User: What surface does this 68-residue minibinder cover on its target, the lasso peptide biosynthesis B2 protein from a Rhodanobacteraceae bacterium?

Target: MSKFKAKWQAWRALPVSERRQLLRLLMLLPMMHASLALAGYARTRRWCERLSDRPTWQRASAQDIDAARRLTELAAIAGRHGITQASCLRQALVVSTLLRRRGLDAKLQIGVQDDGETFGAHAWVAVDGVATDVPGIEIHHHPLSR

Starting binder: MKKKLSREDLIEFLKELIFLIKPAIDGGNVDIKSIERALEYVKKPSPGDEEIQKLVKIVEKLLKQIQQ

Advisor: It covers a patch of helices, neighbouring strands and the target's C-terminal tail, mainly using two helices and the loop between them. Every structure and binding effect here is computed, a judgement from a predicted interface rather than a measurement.

User: Binder Glu16 touches target Tyr41, Leu89 and Ile110 and forms a salt bridge with Arg45, while binder Arg37 pairs with target Asp114. True or false: E16L+R37K weakens binding.

Advisor: True, it is predicted to weaken, and no reliable pose emerges. Lysine keeps the positive charge, whereas leucine can form neither glutamate's salt bridge nor its hydrogen bond to target Tyr41, making E16L the likelier cause.

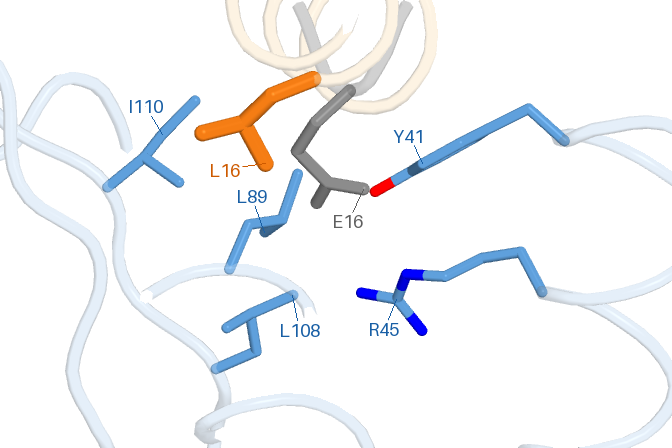
E16L overlaid on the earlier pose near target Tyr41 and Arg45, with the old side chain gray, the new orange and target residues blue. Throughout, dashed lines are the polar contacts of just the one model drawn; a bond that most other predictions lack is treated as absent in the text.

User: Binder Leu5 grazes target Ala121, Lys15 rests on target Tyr41, and the binder's own Tyr41 meets target Phe119. Is L5I+K15E+Y41E bad news for binding?

Advisor: No, the prediction is neutral, so the starting design remains the current lead. Binder Glu15 and Glu41 keep the same partners, and Ile5 reaches target Phe119. These positions seem tolerant.

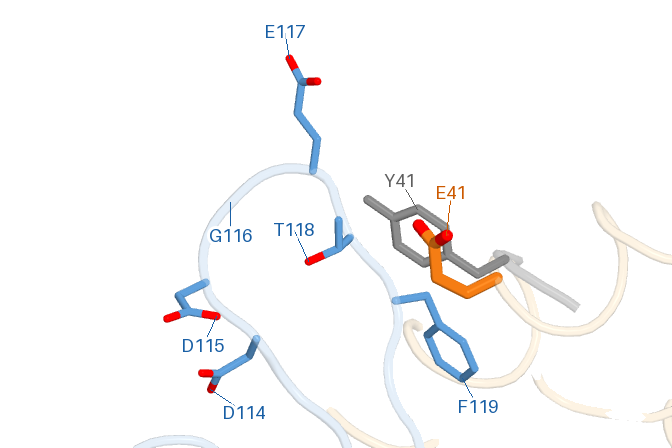
Binder Y41E beside the target stretch from Asp114 to Phe119.

User: Binder Met1 lies against target His122, and binder Asp31 hydrogen-bonds to target His142 and, backbone to backbone, to Leu144. How does M1Y+D31I affect recognition?

Advisor: Predicted recognition suffers, and the binder's placement becomes uncertain. Isoleucine has no polar side chain to offer the target's tail, which may matter, though the bulky tyrosine could contribute too.

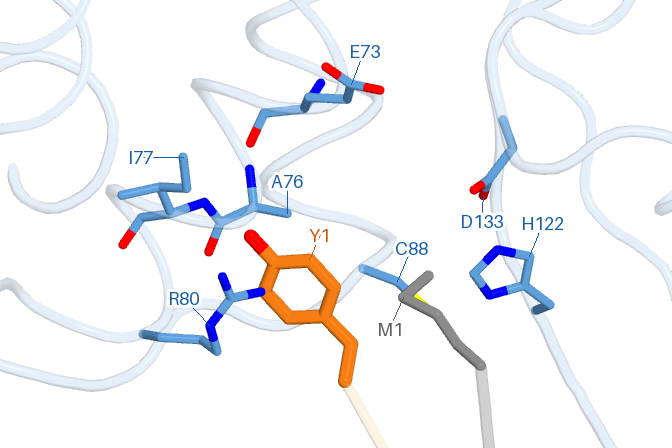
M1Y overlaid on the earlier pose near target Cys88, His122 and Asp133.

User: Binder Glu12 bonds with target Ser87 and Arg90, Asn29 brushes the target's tail, and Ala38 touches target Phe119. What would you anticipate from E12K+N29H+A38T?

Advisor: A decline in predicted binding, with no dependable pose. A lysine facing target Arg90 would turn attraction into repulsion, a plausible cause, although three swaps arrive together.

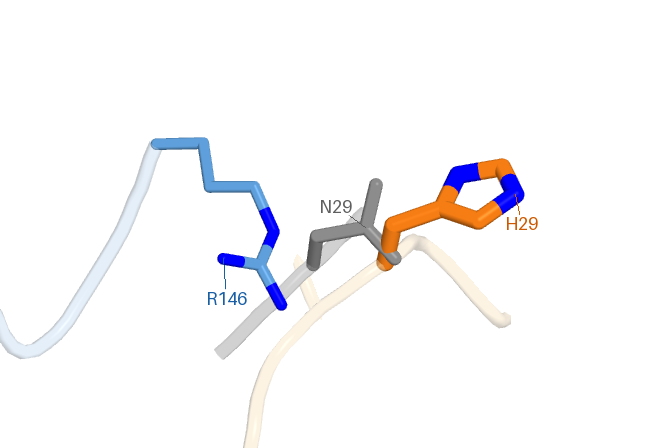
N29H overlaid on the earlier pose beside target Arg146.

User: Binder Phe13 sits on target Ile110 and Ala121, and Ala38 on target Phe119. With F13L+A38E, does the binder hold on any differently?

Advisor: Yes, it is expected to lose hold, and the model cannot place it with confidence. Leucine may underfill the ring's space, while glutamate brings charge to a greasy patch.

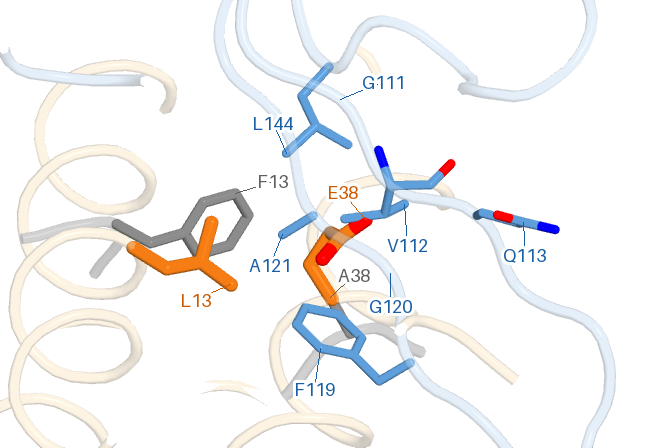
F13L+A38E overlaid on the earlier pose near target Val112, Phe119 and Ala121.

User: Binder Met1 touches target His122, while Lys2 has no lasting partner. True or false: M1Q+K2H makes a weaker binder.

Advisor: False, it is predicted to be stronger and becomes the current lead. Neither new residue settles against the target, so the contacts don't explain the gain.

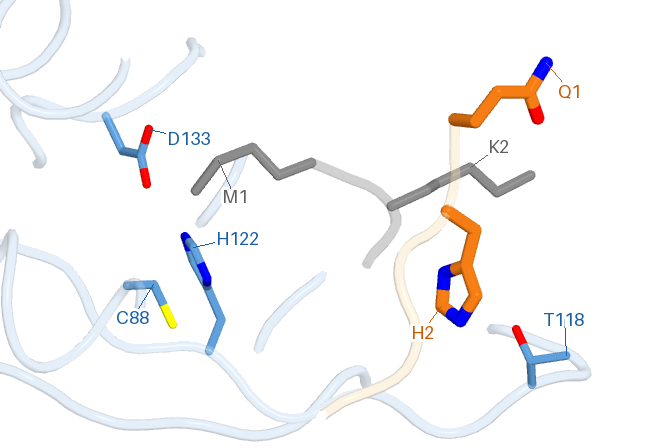
M1Q+K2H near target Thr118 and His122.

User: Binder Glu8 bonds with target His33 and Arg90, and Asp31 with target His142 and Leu144. Is E8D+D31N bad news?

Advisor: Yes, predicted binding suffers. Binder Asp8 loses both partners, probably because it is too short. Asn31 shifts to a backbone bond with target Ile139, and binder Leu20 comes off target Leu144 and Ser145. Even conservative swaps can disturb both ends of an interface.

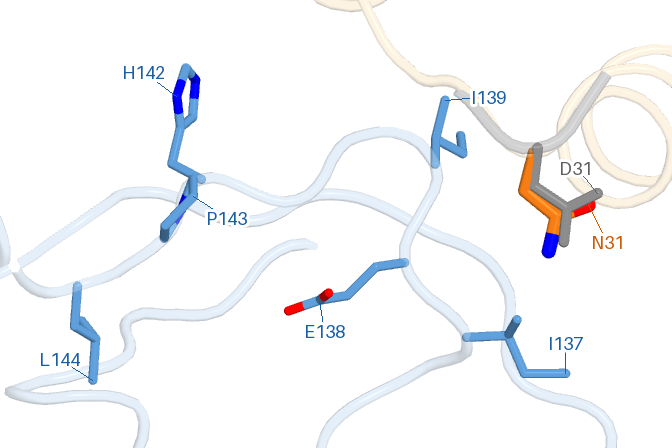
D31N near target Ile139, His142 and Leu144.

User: Binder Phe13 covers target Ile110 and Ala121, Lys15 meets target Tyr41, and Ile35 meets target Leu144. Help me understand what F13I+K15R+I35R does to recognition.

Advisor: Recognition suffers badly in the prediction, which yields no trustworthy pose. Shrinking one hydrophobic residue and charging another probably disrupts packing over target Ile110 and Leu144.

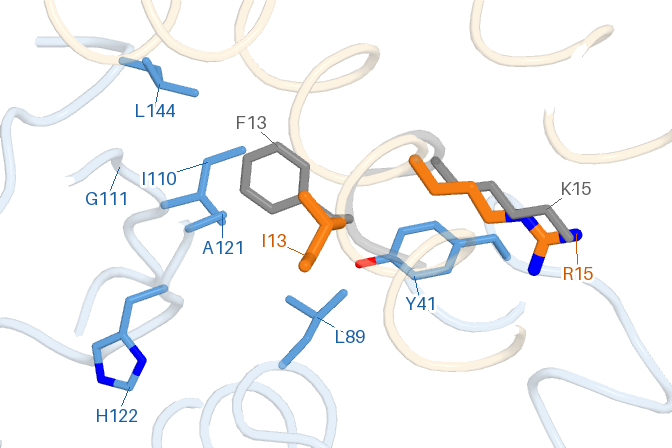
F13I+K15R overlaid on the earlier pose near target Tyr41, Ile110 and Ala121.

User: Binder Lys3 makes no regular contact, and Leu20 lies against target Ile110, Leu144 and Ser145. What outcome would you expect from K3I+L20Q?

Advisor: A predicted improvement, making this the current lead. Binder Gln20 still touches target Ile110 but adds hydrogen bonds to Ser145 and the Leu108 backbone. Binder Ile3 meets target His122, and binder Asn29 gains a backbone bond to target Arg146. An amide seems suited to this strand edge, though either swap may be responsible.

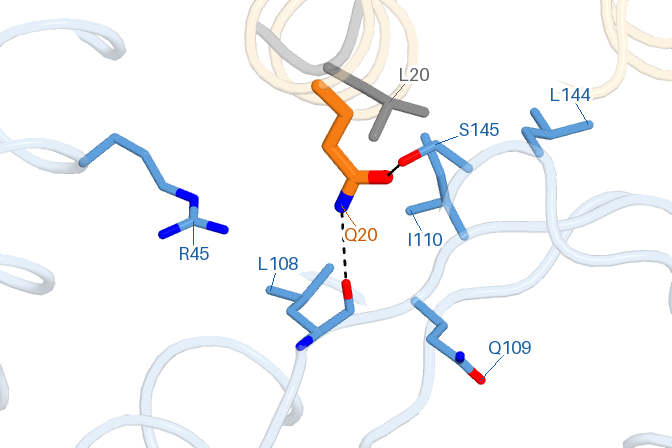
L20Q among target Leu108, Ile110 and Ser145.

User: Binder Glu16 nestles among target Tyr41, Arg45, Leu89, Leu108 and Ile110, and Val30 touches target Ser145. Does E16G+V30I change the binder's hold?

Advisor: Yes, the modelled hold is far weaker. Binder Ile30 keeps its contact, but Gly16 only skims target Tyr41 and Ile110, and binder Gln20 loses its bond to target Leu108. Glycine likely empties the pocket and may also loosen the helix.

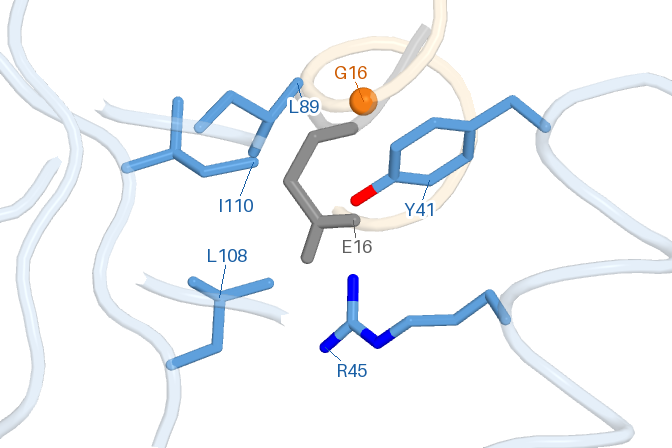
E16G among target Tyr41, Arg45, Leu89, Leu108 and Ile110.

User: Binder Glu12 engages target Ser87 and Arg90, and Leu17 touches target Ile110 and Leu144. True or false: E12N+L17F weakens binding.

Advisor: True, and the predicted loss is large. Binder Phe17 keeps both partners, but Asn12 gives up its bonds and leans on target Tyr41, while binder Glu8 leaves target His33. The missing charge beside target Arg90 is a likely cause, though the larger ring may also shift the helix.

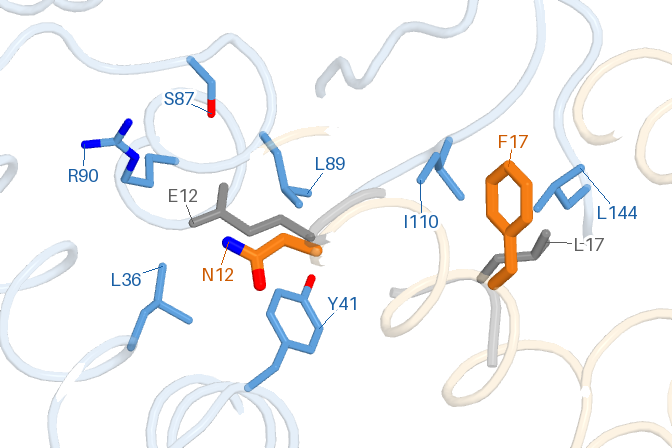
E12N+L17F near target Ser87, Arg90, Ile110 and Leu144.

User: Binder Lys4 has no stable partner, and binder Tyr41 spans target Phe119, Gly120 and Ala121. Is K4N+Y41V bad news?

Advisor: No, good news: predicted binding rises, and this step gives the current lead. Binder Val41 touches only target Phe119, and Asn4 forms a backbone bond with that same residue. Binder Gln1 now hydrogen-bonds to target Asp114. Perhaps removing the ring lets the binder's N-terminus settle along the strand.

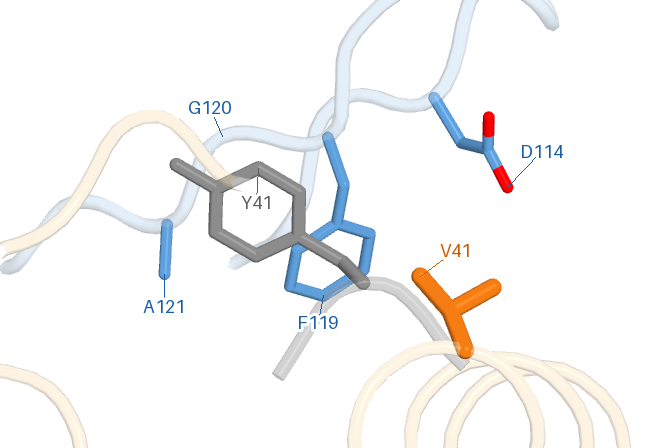
Binder Y41V near target Phe119, Gly120 and Ala121.

User: Binder Leu5 just grazes target Ala121, and Arg37 now lacks a consistent contact. What is the effect of L5M+R37K on recognition?

Advisor: Computed recognition looks essentially the same, so the current lead stays. Binder Met5 rests on target Ala121 and Lys37 finds no partner. The extra packing apparently adds little.

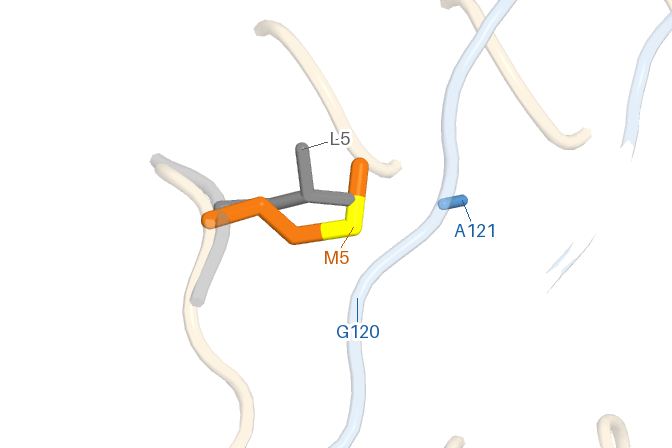
L5M beside target Gly120 and Ala121.

User: Binder Glu8 bonds with target His33 and Arg90, and Lys15 touches target Tyr41. What do you anticipate from E8M+K15Q?

Advisor: A predicted decline. Binder Gln15 keeps its contact, but Met8 has no lasting one, and binder Gln1 lets go of target Asp114. Together with the aspartate variant, this suggests position 8 needs both reach and negative charge.

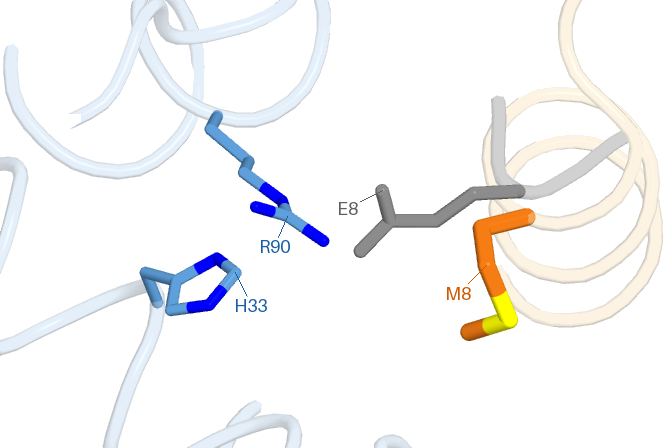
E8M near target His33 and Arg90.

User: Binder Gln1 hydrogen-bonds to target Asp114, and His2 makes backbone bonds with target Glu117 and Phe119. If we swap in Q1I+H2D, does the hold change?

Advisor: Yes, it loosens in the prediction. Binder Ile1 only brushes target His122, Asp2 moves to target Cys88, and Asn4 loses its backbone bond. The N-terminus leaves the target's acidic loop, possibly because it has lost a hydrogen-bond donor and gained a negative charge.

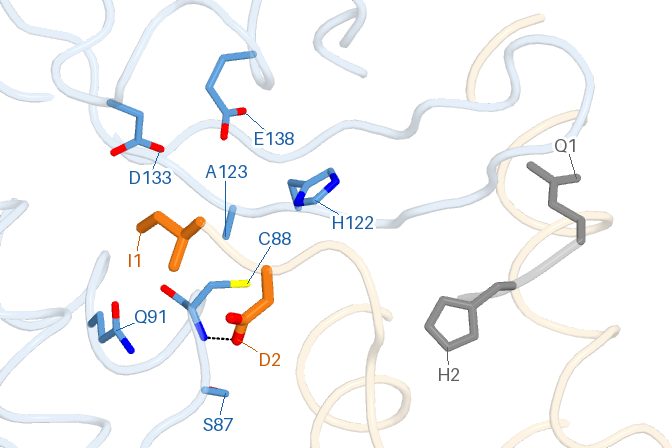
Q1I+H2D near target Cys88 and His122, with the old binder overlaid on the new pose.

User: Binder Ala38 touches target Phe119, while Arg37 and Pro45 make no sustained contact. True or false: R37K+A38V+P45Q makes a weaker binder.

Advisor: False, predicted binding strengthens, and this becomes the current lead. Binder Val38 reaches target Val112 as well as Phe119, Lys37 pairs with target Asp114 and lies against Phe119, and Gln45 stays unengaged. Valine plausibly fills the hydrophobic patch better. R37K brought no gain alongside L5M, so it may depend on its companions.

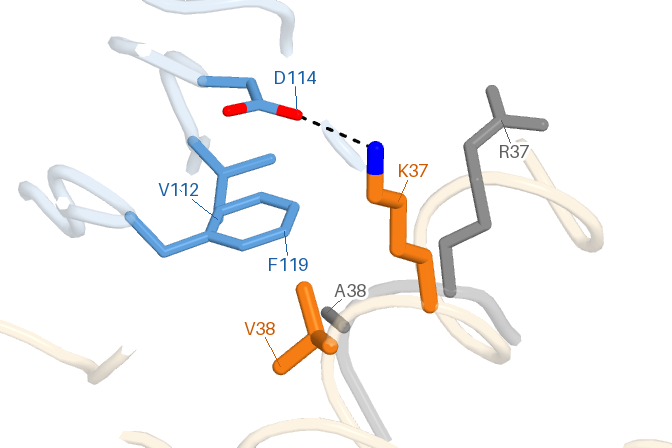
R37K+A38V beside target Val112, Asp114 and Phe119.

User: Binder Gln1 bonds with target Asp114, and Glu16 bonds with target Tyr41 and Arg45 amid hydrophobic neighbours. Is Q1R+E16F bad news?

Advisor: Yes, predicted binding falls sharply. Binder Arg1 forms a salt bridge with target Asp114, and Phe16 keeps the hydrophobic contacts but loses both polar bonds. Binder Glu8 also loses its salt bridge to target Arg90. As with leucine and glycine, the absent carboxylate at position 16 is the likeliest problem.

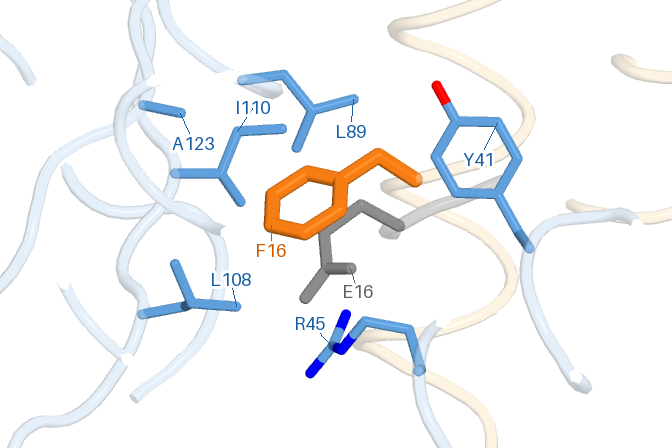
E16F among target Tyr41, Arg45, Leu89, Leu108 and Ile110.

User: Binder Leu5 rests on target Ala121, and Lys15 on target Tyr41. How does L5M+K15Q affect recognition?

Advisor: It is predicted to stay about the same, so the current lead stands. Both new residues keep the same partners, suggesting little preference at either position. That also points to E8M as the reason E8M+K15Q declined.

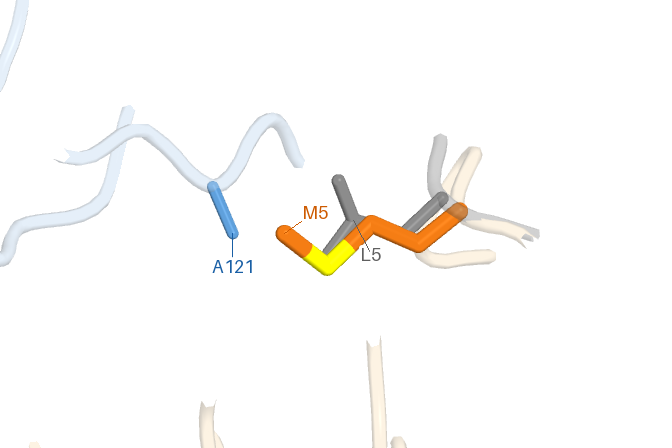
L5M beside target Ala121.

User: Which design comes out best, and what does this target want?

Advisor: The best carries M1Q+K2H+K3I+K4N+L20Q+R37K+A38V+Y41V+P45Q. Its modelled interface is confident, and it is predicted to bind far better than the start.

Final binder: QHINLSREDLIEFLKELIFQIKPAIDGGNVDIKSIEKVLEVVKKQSPGDEEIQKLVKIVEKLLKQIQQ

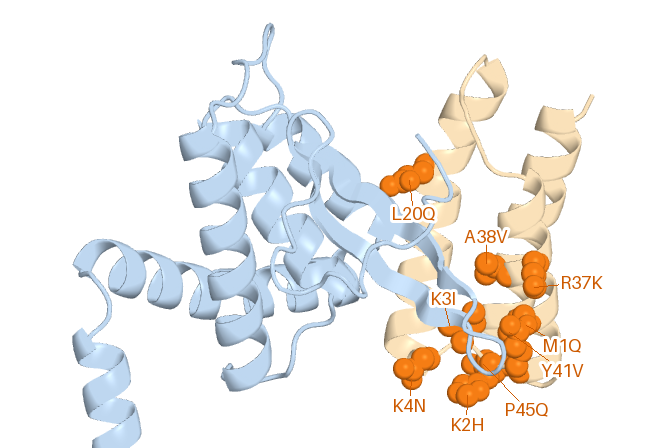
The final complex, with the target pale blue, the binder pale orange and side chains that differ from the start as orange spheres.

Advisor: Since the swaps came in groups, preferences at single positions are inferences. The predictions favor glutamates at binder positions 8 and 12, facing target Arg90, and at 16, facing target Tyr41 and Arg45. They favor hydrophobic Phe13, Leu17 and Ile35 over target Ile110 and Leu144, with polar Gln20 at the strand edge and Asp31 holding the target's tail.

Around target Phe119, they favor compact valines at binder positions 38 and 41, Lys37 reaching target Asp114, and an N-terminus that pairs with the target's backbone. Binder positions 5 and 15 look flexible. What they disfavor is shortening, neutralising or reversing the key acids, shrinking binder Phe13, or putting charge at binder positions 35 and 38.